Side-chain swaps in a minibinder against Thomasclavelia Matrixin

Our target was Matrixin, from Thomasclavelia.

Here is the target sequence: MKRNRKKFIILSVLAILLLNTKNLNAYTFWQTGVTNPRAVTVYNVFNTSGYLNSLNYYKKWTNTGIMFATFNNGLSSDVLVNISDIDNGTYGVTTYKSIGKFTIVYYKAFKNASSIVQQETVVHEFGHALGLGHTQTSNESKSVMRALGFNKKAYPLSDDINGIKAKYNF

And here is the starting minibinder: EKEIKQFKIKDLPEFKEIEAEVEDTKVPSGSKKVKKIVKKLWDEGNPPKQLKKYNLIDVDLVYSEEDDDKYLNFFVKKK

Co-folded model of the target and the binder:
Amino acid sequence: MKRNRKKFIILSVLAILLLNTKNLNAYTFWQTGVTNPRAVTVYNVFNTSGYLNSLNYYKKWTNTGIMFATFNNGLSSDVLVNISDIDNGTYGVTTYKSIGKFTIVYYKAFKNASSIVQQETVVHEFGHALGLGHTQTSNESKSVMRALGFNKKAYPLSDDINGIKAKYNF
Amino acid sequence: EKEIKQFKIKDLPEFKEIEAEVEDTKVPSGSKKVKKIVKKLWDEGNPPKQLKKYNLIDVDLVYSEEDDDKYLNFFVKKK
């Protein structure tokens, strides 16, 4: 009885391909990001003192290989963080200032949110400053970079980790 | 009380004359130009109407990749 090695090889390759497709990356990139991902500087500018527990959740990005400096450069820091009383229907917005430099503003909806929603919002907006766009809807349970809604998990997830490693070649 | 006020350039009537010029420049060089214009408006007693109750600390021109648009970030303090 001859054993058909070609059938075993085909099945093994198909199983490898199926496993690889289960890890489809849904992250997207903005064209911007930080220039020194191993020494990111963050400065809390206005109205942040009552929210530091939630705002400090940006540090959760260290699980991706991002590293934060122990200092800041004031208004010349890579990421400037602000809180505003404006009620404009969003939790927060990340904007590009210059090469490697961003401003994040959290709004009244953020101020009125639960701690877990604040914390996930902080991780999400910081992901934009690091150069991630929104993940595809098929991957929302695996990313803090979902366009709408919350996982109630205020830390980078598997898709976010893969995105950062791809963006910065970690 | 200090605040950041963020506006699209097109939503500020006081900037209509320079909107095209600012949109054509890079964000860093455009920000330098906007700082001079905004400082002059406050010095002359003509701040944007939405900001009349505020003193100016600083202003930045910034870009939103999410909506592909330029904004002014006003760093202000209530009078």

Every structure and every effect on binding that follows was computed, not measured.

We begin with K2W, in a loop at the binder's N-terminus. With this swap in place, predicted binding fell. The lysine had rested against the target's F46, whereas the tryptophan variant could not be placed reliably on the target. Perhaps a large, rigid ring was harder to accommodate than a flexible chain. The starting design remained the running best.

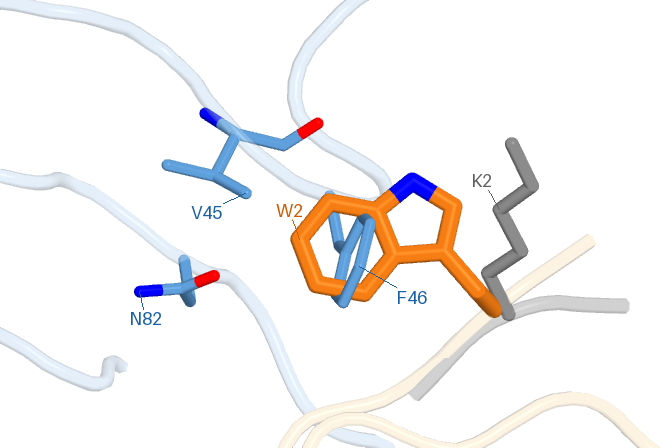
K2W is overlaid on the earlier design's pose near target V45, F46 and N82, with the old side chain gray, the new one orange and the target's residues blue. Each close-up shows one of several predicted models, with close polar atoms joined by dashes; the description keeps to bonds found in a majority of the models.

Next came I4E, in the binder's first strand. In this variant, predicted recognition of the target was poorer. The isoleucine had lain against the target's N82 and V105, and with glutamate no convincing complex emerged. A likely reason is that the swap removed a nonpolar contact and brought a charge to where it would be partly shielded from water.

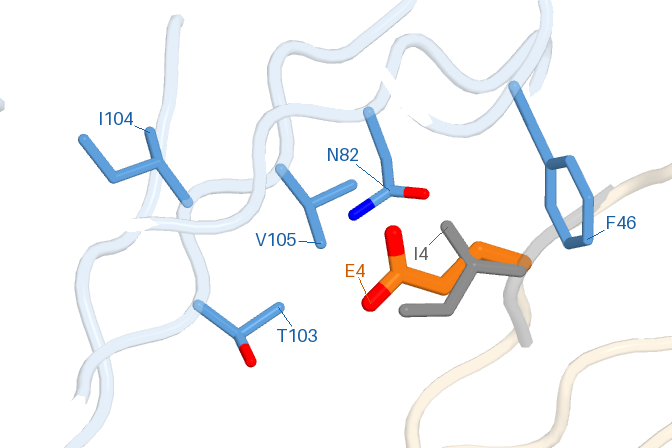
I4E is overlaid on the earlier design's pose beside target F46, N82, T103 and V105.

The third design combined two loop swaps, K2I and E65P. Against the target, it was predicted to perform far better than the running best. Binder position 2 moved from the target's F46 to its L75. At position 65, glutamate had touched target W30 and hydrogen-bonded to the backbone of target Q31; proline gave up that bond but lay against both W30 and the target's Y96.

The whole binder shifted, too. Its E1 and E3 met target F46 and its I4 reached target V45, while its V27 left target Y96 and its F75 left F46. Nonpolar side chains plausibly suited these leucine and aromatic surfaces, but we cannot divide the credit between the swaps. Both were carried forward in the new running best.

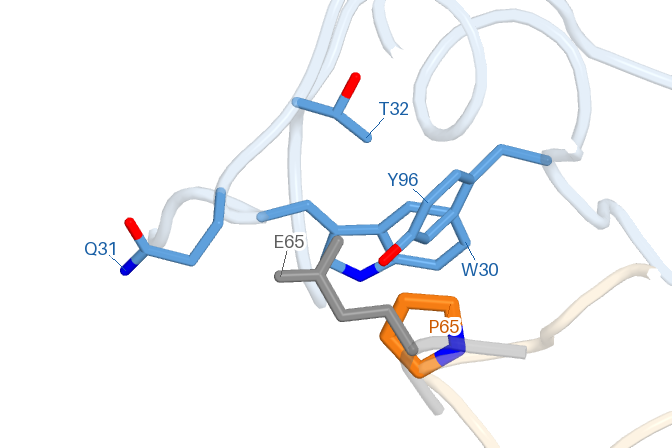
E65P is shown with target W30, Q31, T32 and Y96.

On that background came N73I, in the binder's third strand. Once it was introduced, the modelled interaction weakened sharply. The asparagine had only grazed the target's T95 and T103, yet the isoleucine variant had no dependable placement. Such light contacts do not explain so large a loss.

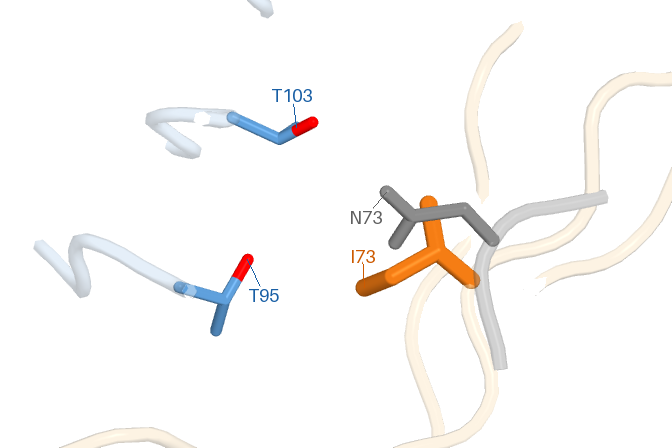
N73I is shown with target T95 and T103.

The next design paired I2V with V62G, in the binder's second strand. With these in place, predicted binding dropped. Valine at position 2 only brushed the target's L75, where isoleucine had sat snugly. Glycine at 62 surrendered most of valine's contact with target T95, Y96 and K97. New contacts elsewhere, including a hydrogen bond from binder N73 to target T95, apparently did not compensate. Both swaps removed nonpolar surface, and either could have been responsible.

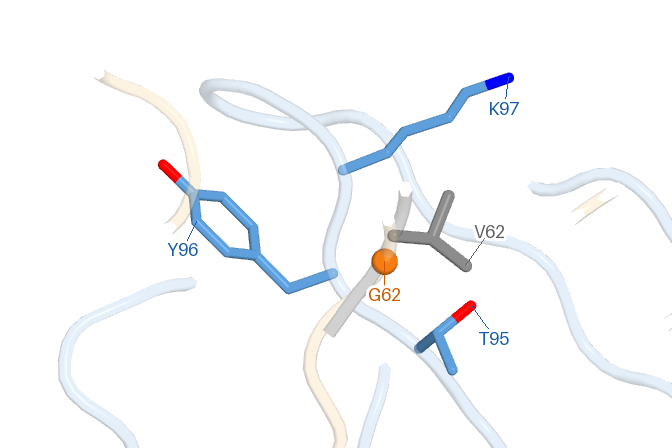
V62G is shown with target T95, Y96 and K97.

Now take S64P, in the loop after the binder's second strand. In this variant, computed recognition of the target was much poorer. The serine had made only glancing contact with target V93, T94 and T95, and the proline variant found no trustworthy bound arrangement. Proline restricts the backbone and lacks an amide hydrogen, so the trouble may have been the shape of the loop.

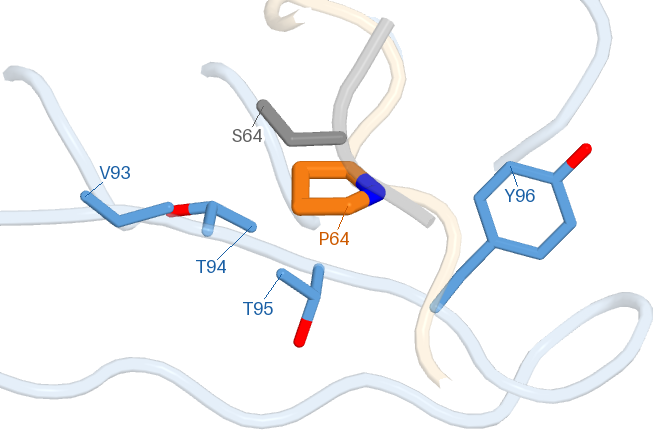
S64P is overlaid on the earlier design's pose beside target V93, T94, T95 and Y96.

Then came Y71H, in the binder's third strand. This variant was predicted to perform worse against the target than the running best. The tyrosine had covered target V93 and T95, while histidine scarcely reached T95. Although binder I4 gained contact with target T103, the smaller, more polar ring probably made a poorer cover for this stretch of target strand.

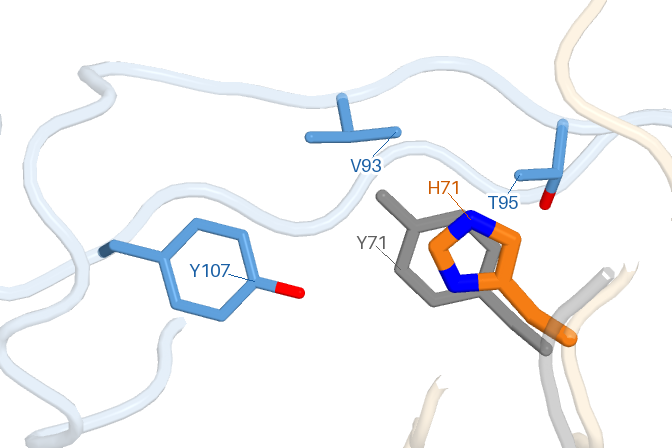
Y71H is shown with target V93, T95 and Y107.

Another design joined E1V, at the binder's tip, with Q6F, in its first strand. Once they were introduced, the predicted interaction weakened greatly. Position 1 touched target F46 either way. The glutamine had rested on target V105 and hydrogen-bonded to target Y107; phenylalanine spread over the target's T95, T103 and V105 but could not make that bond. Farther off, binder Y63 and P65 lost their packing against target Y96. The missing hydrogen bond is a reasonable suspect, though the pairing leaves that open.

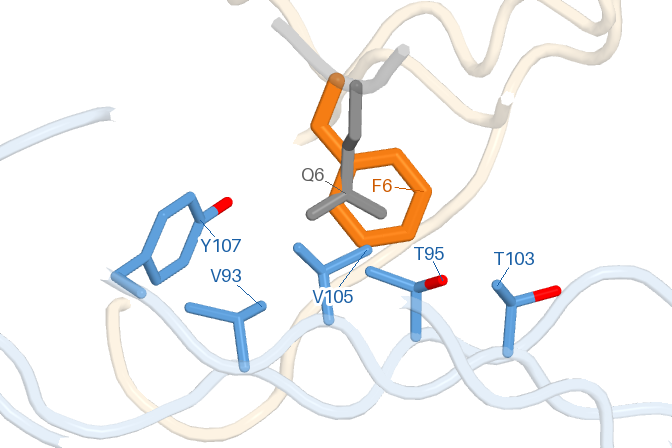
Q6F is shown with target V93, T95, T103, V105 and Y107.

Back in the loop after the binder's second strand, S64T came together with P65V. With both in place, modelled binding declined. Threonine, like serine, merely skimmed the target strand around T94. Valine touched the target's helical H128 instead of W30 and Y96, where proline had sat, and binder V27 lost target K97. Binder E66 also ceased to lie near the like-charged target E125, but any relief may have been outweighed by lost aromatic contacts or an altered loop.

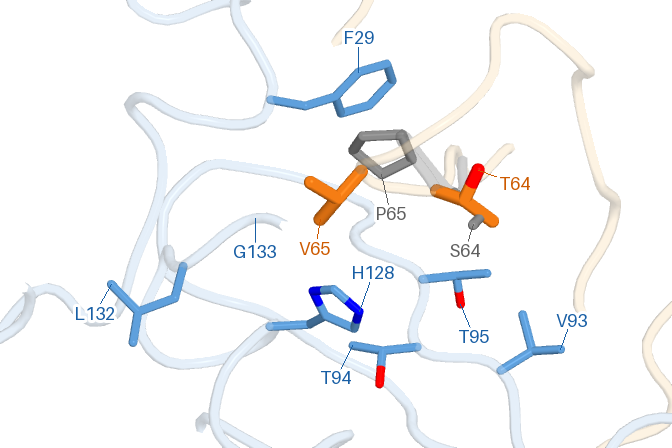
S64T and P65V are shown with target F29, V93, T94, T95 and H128.

We return to the binder's second strand with V62Y. In this variant, predicted recognition was far poorer. Valine had fitted against target T95, Y96 and K97, while tyrosine left the binder without a credible position. Taken with the earlier glycine design, this suggests a site suited to a compact side chain, although glycine was never tried alone.

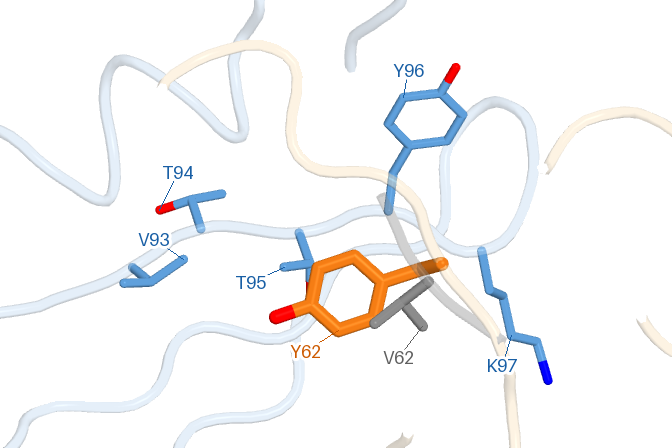
V62Y is overlaid on the earlier design's pose along the target strand from V93 to K97.

The following design combined I2L with L61R, also in the binder's second strand. Against the target, it was computed to do far worse than the running best. Leucine at 2 kept isoleucine's contact with target L75. Binder L61 had hardly touched target Y96 and K97, and arginine made no lasting contact. Binder S29 gained a hydrogen bond to the K97 backbone, while binder V27 lost K97 and P65 lost Y96. A positive charge near that target lysine may have been unwelcome, but the contacts do not settle the cause.

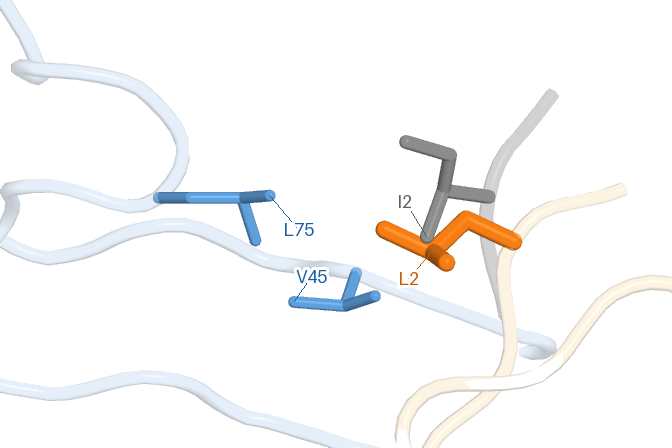
I2L is shown with target V45 and L75.

Next, consider Q6R on its own. Once arginine was introduced, the modelled interaction became much weaker. Glutamine had offered contact with target V105 and a hydrogen bond to target Y107, and the variant yielded no reliable complex. Alongside the phenylalanine design, this suggests that the site preferred a neutral, polar side chain of moderate size.

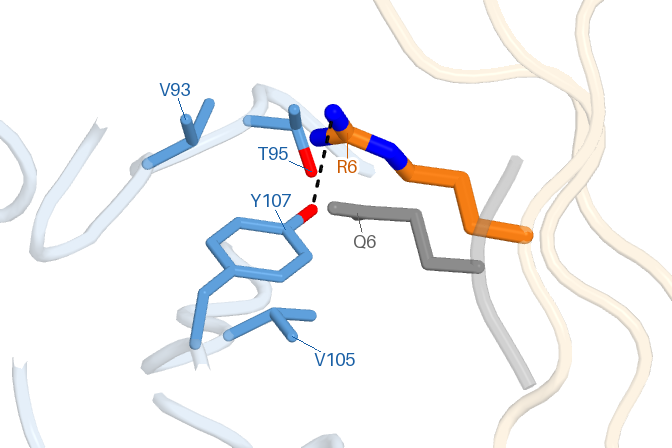
Q6R is shown with target V93, T95, V105 and Y107.

D60E and L61G then changed neighbours in the binder's second strand. With this pair in place, predicted binding fell steeply. The aspartate had formed a salt bridge with target K97; glutamate, longer by a methylene, still touched the lysine but lost the bridge. Glycine lost leucine's faint contacts, and binder V27 and V62 also came away from K97. Poorer charge geometry or a strand loosened by glycine could each account for the result.

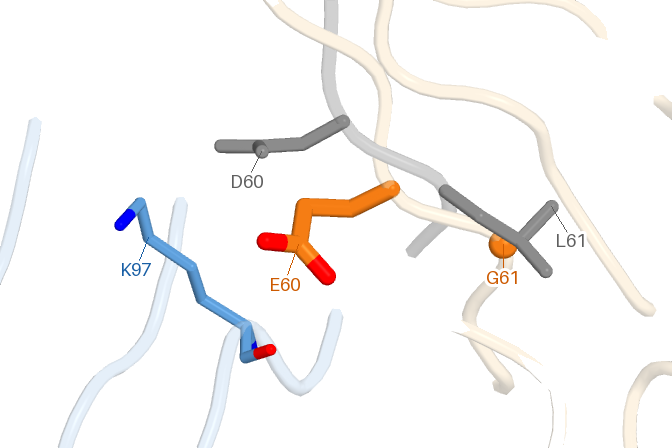
D60E and L61G are shown with target K97.

The running best still carried only K2I and E65P when Y63E was made in its second strand. In this variant, predicted recognition of the target was far better. The tyrosine had both leaned on target Y96 and formed a backbone-to-backbone hydrogen bond with it. Glutamate kept the bond and gave up the side-chain packing. Binder V27 moved from target K97 to Y96, binder I4 gained target T103, and binder Q6 gained target V93. Meanwhile, binder P65 left Y96 and binder E66 left target H134.

Removing the bulky ring may have let the binder settle differently, although several of these changes also appeared in poorer designs. No salt bridge appeared to explain a benefit from the charge itself. The swap was kept, and this design became the running best.

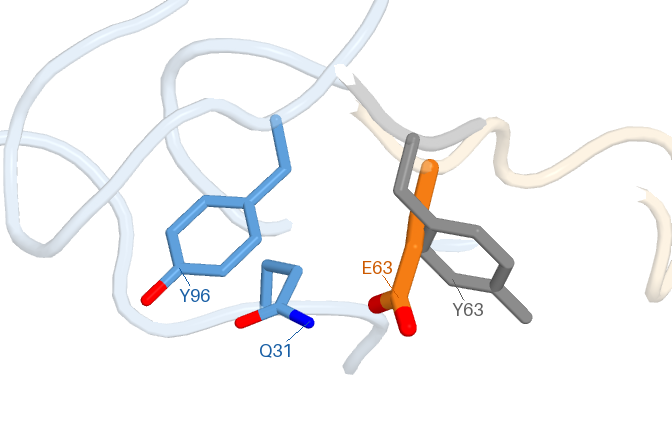
Y63E is shown with target Q31 and Y96.

From there, I4R revisited the binder's first strand. This variant was predicted to perform far worse than the running best. Isoleucine had nestled among target V45, L80, N82 and T103, with its backbone hydrogen-bonded to N82. With arginine, no bound arrangement could be trusted. Both charges had now fared poorly here, which points to a need for nonpolar packing.

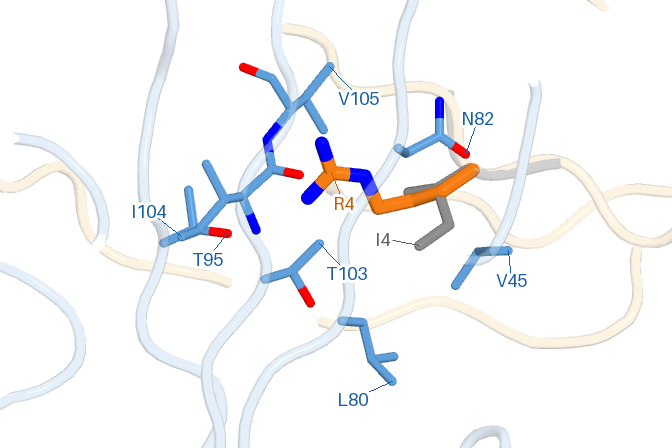
I4R is overlaid on the earlier design's pose among target V45, L80, N82, T103 and V105.

The best design overall therefore carried K2I, Y63E and E65P. It was predicted to bind far better than the start, and its interface was modelled with confidence.

Here is its sequence: EIEIKQFKIKDLPEFKEIEAEVEDTKVPSGSKKVKKIVKKLWDEGNPPKQLKKYNLIDVDLVESPEDDDKYLNFFVKKK

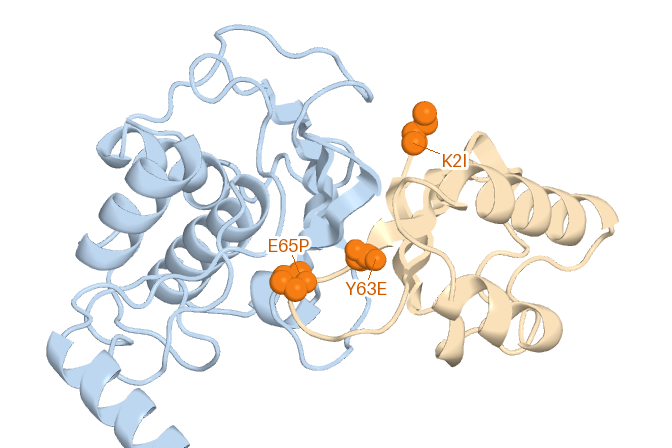
The whole final complex is shown with the target pale blue, the binder pale orange and the side chains that differ from the start as orange spheres.

So what does this target want from a binder? In the binder's first strand, the predictions favor a nonpolar isoleucine at position 4, against target V45, L80, N82 and T103, and a glutamine at 6 to hydrogen-bond with target Y107. In the second strand, they favor aspartate at 60 for the salt bridge to target K97, a compact valine at 62, and a backbone hydrogen bond from 63 to target Y96, with glutamate preferred there over tyrosine. In the third, they favor keeping tyrosine at 71 and asparagine at 73, which in the final model hydrogen-bonded to target T95. Isoleucine at 2 and proline at 65 were favored as a pair, with the proline ending up against target W30 and H128.

The predictions argue against a charge at binder position 4, arginine at 6, large aromatic rings at 2 or 62, proline at 64, histidine at 71 and isoleucine at 73. More tentatively, since these swaps came in pairs, they also favor avoiding phenylalanine at 6 and glycine at 62, and leaving the binder's D60 and L61 as they were.